Side-chain replacements in a minibinder against a Nocardia DUF397 protein

A surface that mixes acidic side chains with exposed nonpolar ones poses an awkward chemical problem: a binder must cover the greasy parts without stripping water from charges it cannot pair. The site studied here, on a DUF397 domain-containing protein from Nocardia, was such a surface, assembled from helices, strands and loops.

Target sequence: MSNSPKINDSTWTKSTFSDHGNACVEVRIHNDTVLIRDSKFAGDPSLQPIIAVPVALWSDFLSTVSDDSSGAGRTELGIPRVEHDPATGTTTLIDAVETTLVYTAEEWRAFLDGVRHDQFALA

The starting minibinder had 65 residues and met the site with two helices: QSEKYFRKARKLHKEVLKLKRKAKYAGKKTVKKLYKKIRKIYMLGISYDIKALKAMKAEAAANHQ

Folding the sequences together gives this model.
């Protein structure tokens, strides 16, 4: 039995280590996919970048995040790539169709801490 | 077979990339129309990835019984 928040189909989930409302990695399950977005996006929702990861690959993606190595991931298999930019401190998630989500160091650290505390595991 | 579904997914992902390139140089209304199509094709490609992964798991289970 898990005591951590879990991703679900009804709401977007964010790390409990994120203490800023609209600046975080958000995750939601929908059917057989897990959706990832950036809560700080403003503008037309039809243009909001969203990365979809098949449920069967979600734990592999979380392992990629937990290892926190730049260039990790396998986009040809449906696991988004994680790229850290030491010059800006940002982290970018990139999928096989060049969908990109860019996070600040603070946003990414909160997500990483959440992943390492099992807050994004499937129910 | 899982390879057939992966091939379909990759074809759809290439179409998404083609549409994204068109959107780079398009006006605002056209970009919105292109991204509605992009989202549909992207999710269809993901659905084929899901079918491929399910087929791969079934093939592996059959080989280990």

Nothing was measured in a laboratory; every structure and every outcome was computed. Each candidate was made from the best design so far, called the reference, and compared with it.

In the first candidate, tyrosine 42 to tryptophan sharply lowered predicted binding. Tyr42, on the binder's second helix, had rested against the target's Ala52 and Val97 while hydrogen bonding to Asp95 and the Ala52 backbone. With tryptophan, no reliable binding arrangement emerged. The larger ring lacks a hydroxyl, and probably could not reproduce that combination of fit and polar bonding.

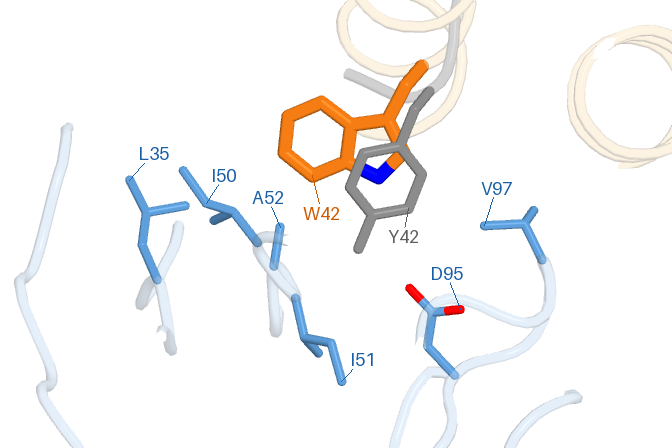
Tyrosine 42 to tryptophan, overlaid on the earlier pose near target Ala52, Asp95 and Val97, with the old side chain gray, the new one orange and target residues blue. Here and below, any dashes link polar atoms that lie close in one sampled model; the discussion ignores those that don't recur across predictions.

Next came aspartate 49 to valine, which improved predicted binding. On the second helix, Asp49 had only grazed the target's Pro54, whereas valine packed against the target's Leu77. Trading a carboxylate for a small hydrocarbon plausibly suited this nonpolar neighbor. The gain came although binder Ile46 lost touch with target Ala52 and binder Lys54 lost its salt bridge to target Asp32. This candidate became the reference.

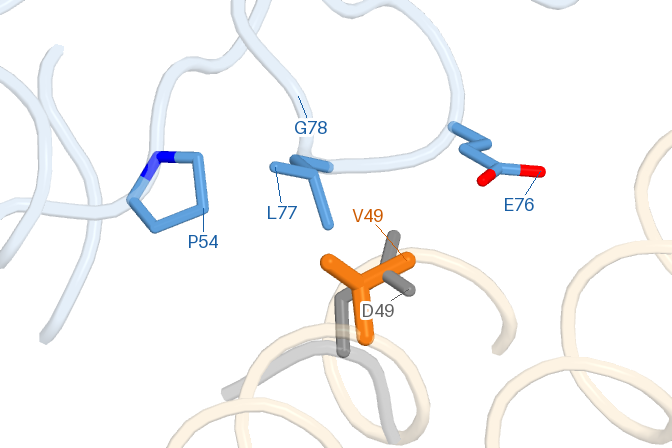
Aspartate 49 to valine, with target Pro54, Glu76 and Leu77.

Isoleucine 50 to arginine was evaluated, and the prediction was strongly unfavorable. The binder's Ile50, also on the second helix, had lain against the target's Asp32 and Pro54. A nearby aspartate might seem to invite arginine, yet the complex could no longer be modelled with confidence. A compact nonpolar fit apparently mattered more than a possible charge pair.

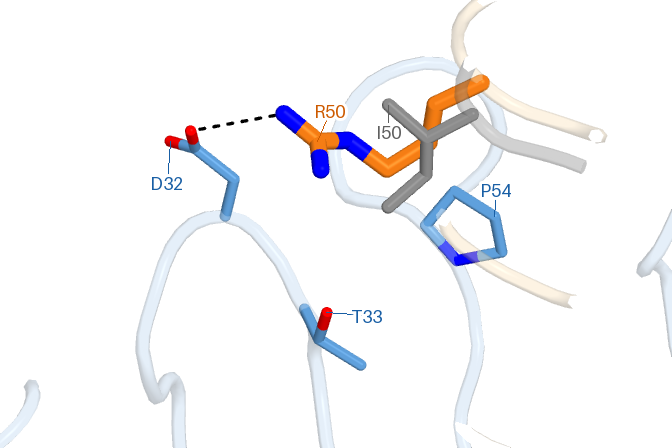
Isoleucine 50 to arginine, with target Asp32, Thr33 and Pro54.

The candidate combining lysine 36 to leucine with asparagine 63 to lysine behaved as an improved binder in the prediction. Neither second-helix position had held a steady contact before. Leu36 now packed on the target's Ser46, Lys63 stayed clear of the target, and the salt bridge from binder Lys54 to target Asp32 returned. The added packing may have helped, but neither replacement was tested alone. Both were carried into the new reference.

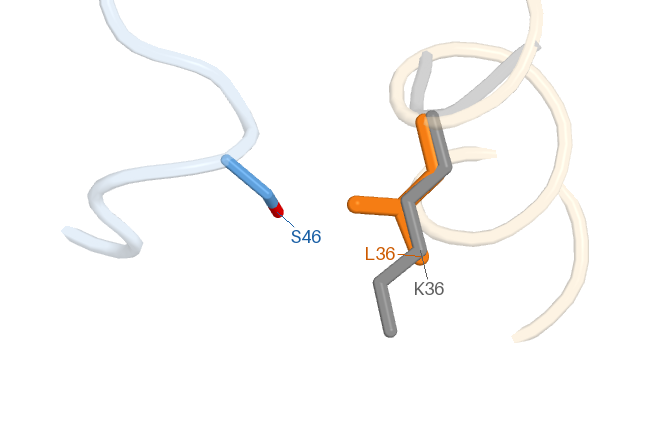
Lysine 36 to leucine, with target Ser46.

Once valine 16 to tryptophan was introduced, the design was expected to bind far more weakly. Val16, on the first helix, had touched Val97 in a target loop, and the variant had no dependable pose. Both side chains are nonpolar, so size was the likely difficulty: a space that suits valine may have no room for a double ring. The reference stayed.

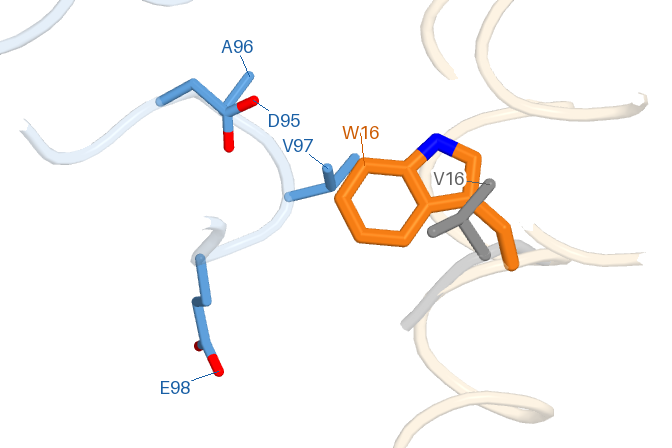
Valine 16 to tryptophan, overlaid on the earlier pose beside target Ala96, Val97 and Glu98.

At position 42, tyrosine to glutamate greatly reduced predicted binding, and no credible complex was found. Glutamate gave up the ring that had covered the target's Ala52 and Val97, and would have brought a negative charge toward its Asp95. Taken with the tryptophan result, this suggested that the position needed both a ring of the proper size and a hydrogen bond donor.

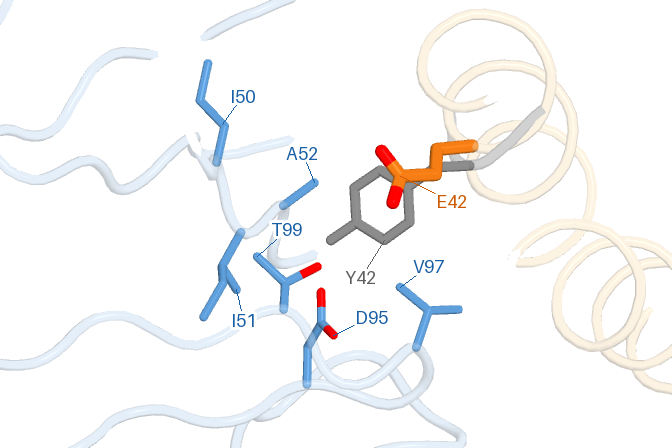
Tyrosine 42 to glutamate, overlaid on the earlier pose among target Ala52, Asp95 and Val97.

Isoleucine 50 to leucine worsened computed binding by a wide margin. Leucine still packed on the target's Asp32 and Pro54, though elsewhere binder Leu36 left target Ser46 and the binder's Lys54 salt bridge broke. The local contacts did not explain so large a loss. The two isomers branch at different carbons, and that difference may have altered how the helix was seated.

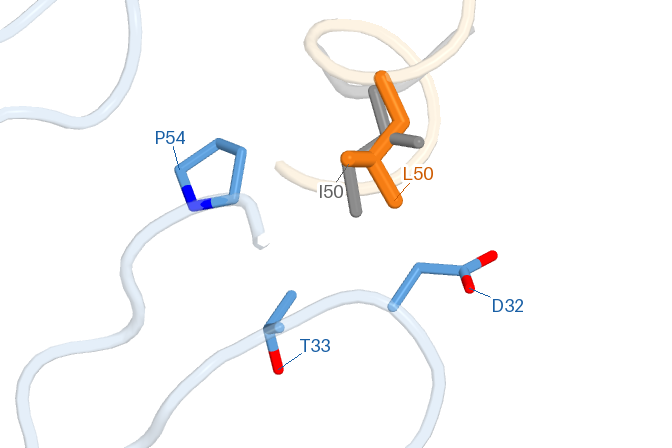
Isoleucine 50 to leucine, with target Asp32, Thr33 and Pro54.

Arginine 39 to threonine and isoleucine 50 to glutamate were evaluated together, and the computed call was heavily unfavorable. From the second helix, Arg39 had hydrogen bonded to the backbone of the target's Pro45, Ser46 and Gln48 and packed on Ser46. Threonine is probably too short for that role, while glutamate at 50 would have faced the like charge of target Asp32. No trustworthy pose remained, and either replacement could have been responsible.

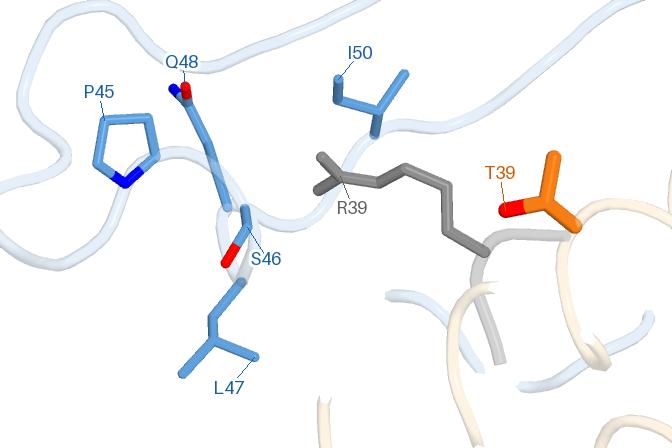
Arginine 39 to threonine, with target Pro45, Ser46 and Gln48.

The valine 31 to isoleucine variant was modelled as equivalent to the reference. Early in the second helix, Val31 had just brushed the target's Leu47, and the slightly longer isoleucine packed against it properly. A fuller contact thus brought no evident benefit, perhaps because it lay at the rim of the interface. Valine was retained.

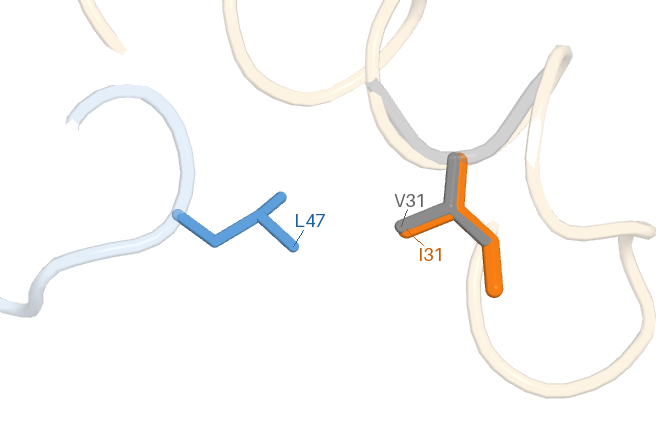
Valine 31 to isoleucine, with target Leu47.

With tyrosine 35 to histidine in place, predicted binding was neither tighter nor weaker. One helical turn beyond position 31, the binder's Tyr35 had leaned on the target's Leu47, and histidine did the same. This tyrosine had formed no hydrogen bond to the target, so a smaller ring apparently sufficed. The reference was unchanged.

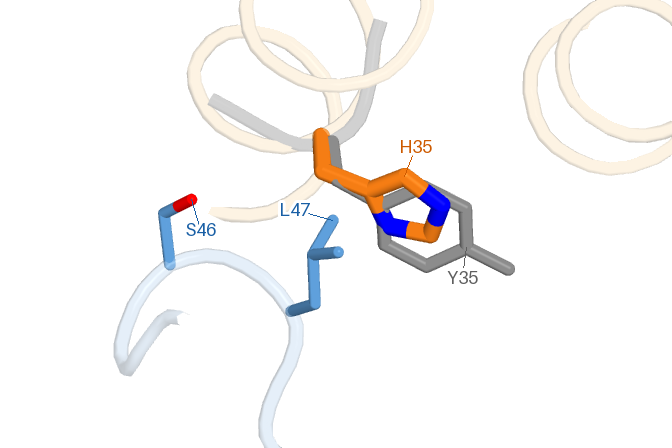
Tyrosine 35 to histidine, with target Ser46 and Leu47.

On the first helix, leucine 17 to glutamate lowered predicted binding steeply. Leu17 had packed against the target's Val97 and Glu98, and without it the binder could not be placed reliably. A carboxylate there would cover the valine poorly and sit beside another negative charge, either of which could account for the loss.

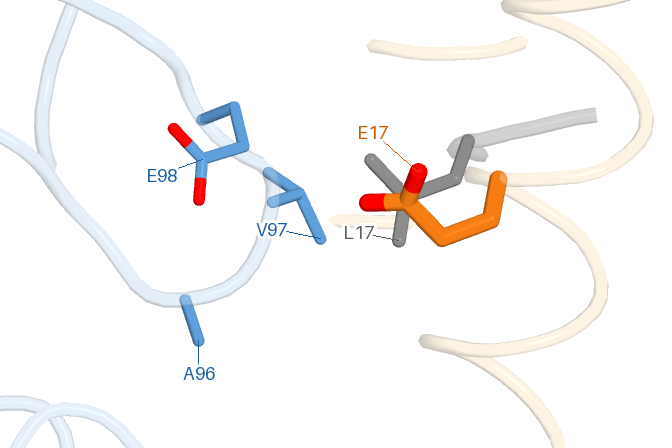
Leucine 17 to glutamate, with target Ala96, Val97 and Glu98.

At the same position, leucine 17 to tyrosine worsened predicted binding, though less severely. Tyrosine kept the packing on target Val97 and Glu98 and added a hydrogen bond to the backbone of target Ala96, while binder Tyr42 gained packing on target Asp95. Those additions did not explain the decline. Possibly the broad polar ring fitted less comfortably than leucine, which was kept.

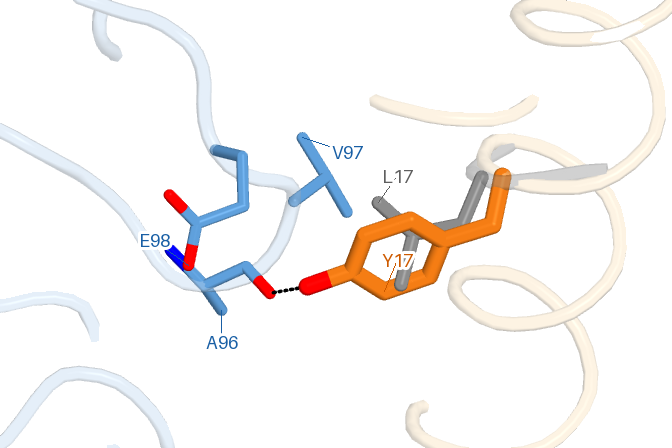
Leucine 17 to tyrosine, with target Ala96, Val97 and Glu98.

Histidine 13 to arginine was assessed, and the prediction was favorable. On the first helix, His13 had contacted only the target's Val97. Arginine kept that contact, extended its packing to Ala96 and Glu76, and hydrogen bonded to the Glu76 backbone. Its reach probably let it span two separate stretches of the target chain, and its charge may have suited the acidic surroundings, although it formed no salt bridge. The binder's Lys54 again lost its pairing with target Asp32. This candidate became the reference.

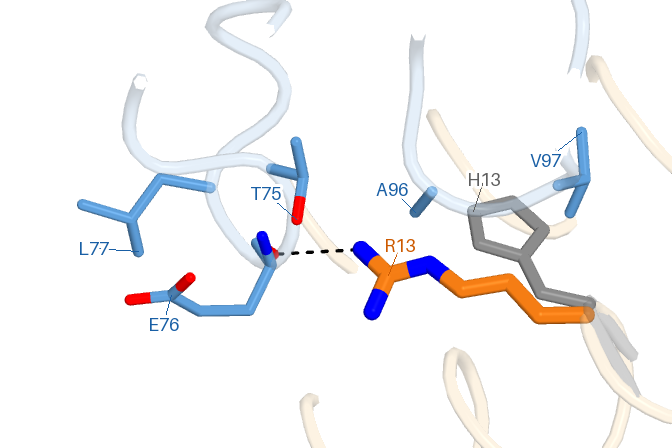
Histidine 13 to arginine, with target Glu76, Ala96 and Val97.

The candidate carrying leucine 17 to isoleucine and tyrosine 42 to arginine behaved as a badly compromised binder in the model. Ile17 preserved the packing on target Val97 and Glu98. Arg42 touched Val97, formed a salt bridge with Asp95 and bonded to the backbone of the target's Ile50, but gave up tyrosine's hold on Ala52. Binder Arg21 also gained a salt bridge to target Glu98.

Farther away, binder Lys32 and Leu36 lost their packing on target Asp44 and Ser46, and binder Arg39 lost its bond to the target's Gln48 backbone. The new charge pairs evidently did not compensate. Earlier results made position 42 the natural suspect, but a contribution from Ile17 could not be excluded.

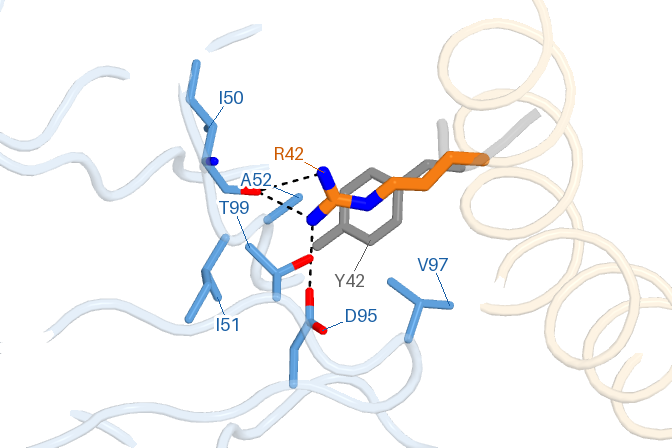
Tyrosine 42 to arginine, with target Ile50, Ala52, Asp95 and Val97.

Once valine 16 to alanine and isoleucine 50 to threonine were introduced, the design became a much weaker predicted binder. Ala16 scarcely reached the target's Val97. Thr50 stayed against target Asp32 and hydrogen bonded to the backbone of Asp32 and Val55, but no longer covered Pro54. Binder Tyr42 and Met43 picked up packing, while on the first helix Arg13, Leu17 and Lys20 lost contacts with target Val97, Glu98 and Thr99, respectively. Shrinking two nonpolar side chains may have let the binder shift, although their separate effects were unknown.

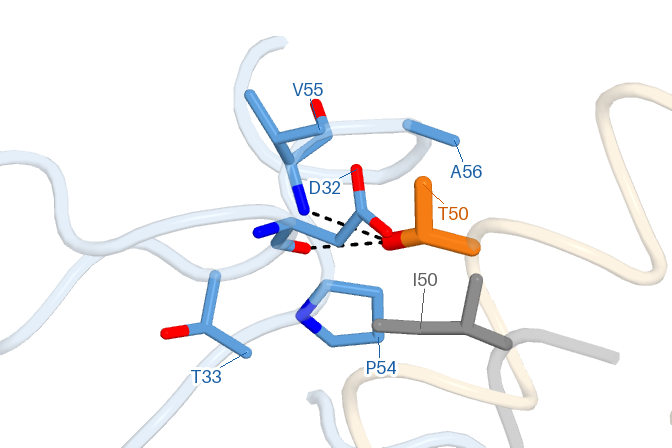
Isoleucine 50 to threonine, with target Asp32, Pro54 and Val55.

Together, leucine 36 to lysine and valine 49 to isoleucine kept predicted binding steady. The restored lysine packed on the target's Ser46 as leucine had, presumably through its hydrocarbon stem, and isoleucine took over valine's contact with target Leu77. Unless opposing effects cancelled, both positions had some latitude, which also cautioned against crediting Leu36 alone for the earlier gain. The reference kept Leu36 and Val49.

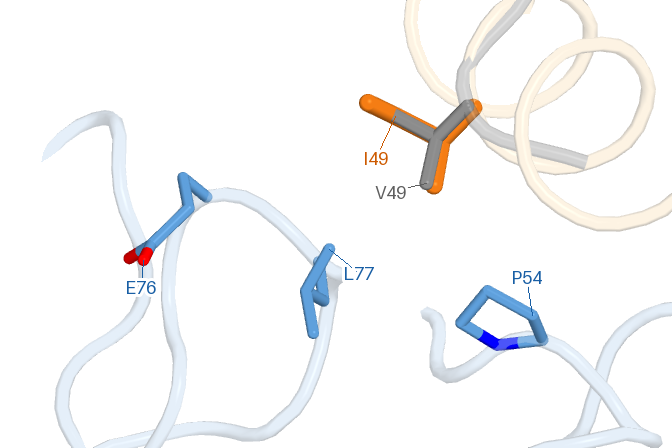
Valine 49 to isoleucine, with target Pro54, Glu76 and Leu77.

Valine 31 to lysine left predicted binding essentially alone and was not adopted. In this reference Val31 packed on the target's Leu47, and lysine did likewise. Tolerance of both isoleucine and lysine fitted a partly exposed position, where a chain can touch the target while a charged tip stays in water.

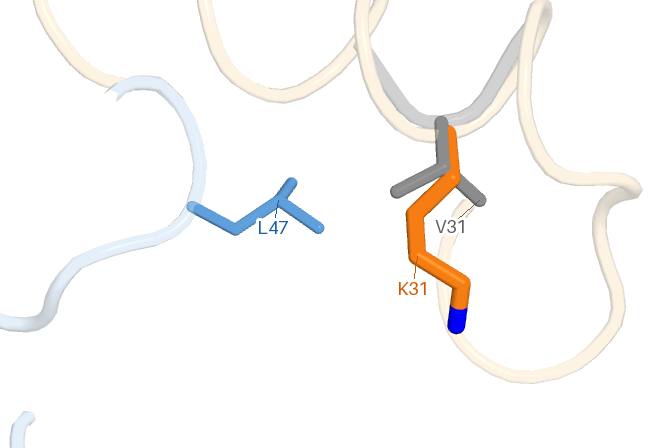
Valine 31 to lysine, with target Leu47.

Lysine 32 to leucine was evaluated, and the predicted effect was strongly unfavorable. The binder's Lys32, on the second helix, had packed against Asp44 in a target loop and formed a salt bridge with it. Leucine cannot pair with a carboxylate and settled on target Leu47 instead. Binder Val31 lost its contact with Leu47, and binder Leu17 its contact with target Glu98. The charge pair probably helped hold this end of the helix in position.

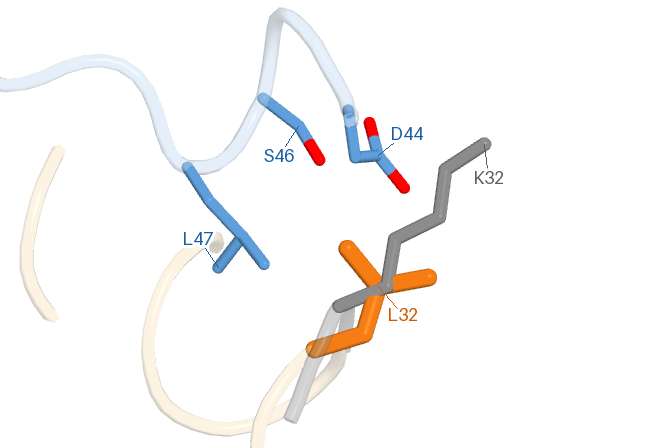
Lysine 32 to leucine, with target Asp44, Ser46 and Leu47.

The isoleucine 50 to arginine variant, remade from the current reference, was again predicted to be a severely compromised binder. The packing of isoleucine on target Asp32 and Pro54 gave way to no convincing pose. Improvements elsewhere had not rescued this replacement, which supported the inference that isoleucine's shape mattered here.

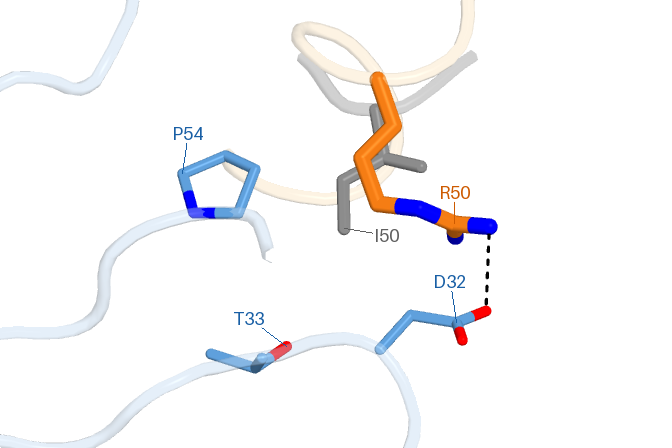
Isoleucine 50 to arginine, beside target Asp32, Thr33 and Pro54.

The best design overall carried histidine 13 to arginine, lysine 36 to leucine, aspartate 49 to valine and asparagine 63 to lysine. It was predicted to bind far better than the start, through a confidently modelled interface in which binder Phe6 also touched target Leu77.

Final sequence: QSEKYFRKARKLRKEVLKLKRKAKYAGKKTVKKLYLKIRKIYMLGISYVIKALKAMKAEAAAKHQ

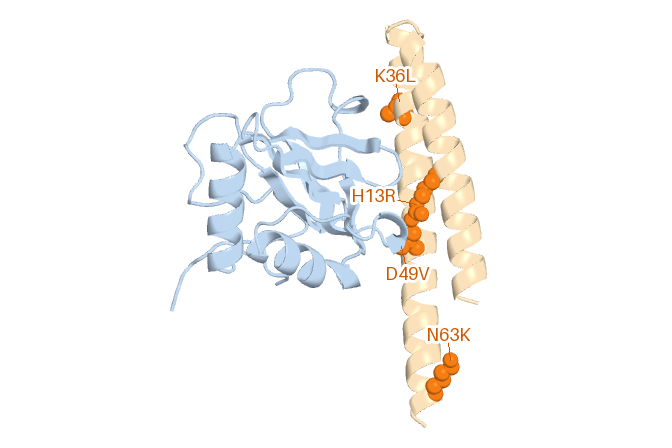
The whole final complex, with the target pale blue, the binder pale orange and the side chains that differ from the start as orange spheres.

For this target, the predictions favored close-fitting nonpolar contacts joined by a few well-placed polar ones. On the binder's first helix, that meant valine at 16 and leucine at 17 against target Val97, with arginine at 13 reaching the Glu76 backbone. On the second, it meant tyrosine at 42 between target Ala52, Asp95 and Val97, isoleucine at 50 on Pro54, a small branched hydrocarbon at 49 on Leu77, and lysine at 32 paired with Asp44. Binder Arg39 and Lys20 supplied backbone hydrogen bonds, although the former was replaced only in a pair and the latter never. Positions 31 and 35, and probably 36, allowed more variety.

The predictions argued against bulky rings at binder positions 16 and 17, acidic side chains at 17 and 42, removing the charge at 32, and every replacement tried at 42 or 50, even one as mild as leucine for isoleucine. Extra hydrogen bonds or salt bridges were not enough in candidates that disturbed the existing fit.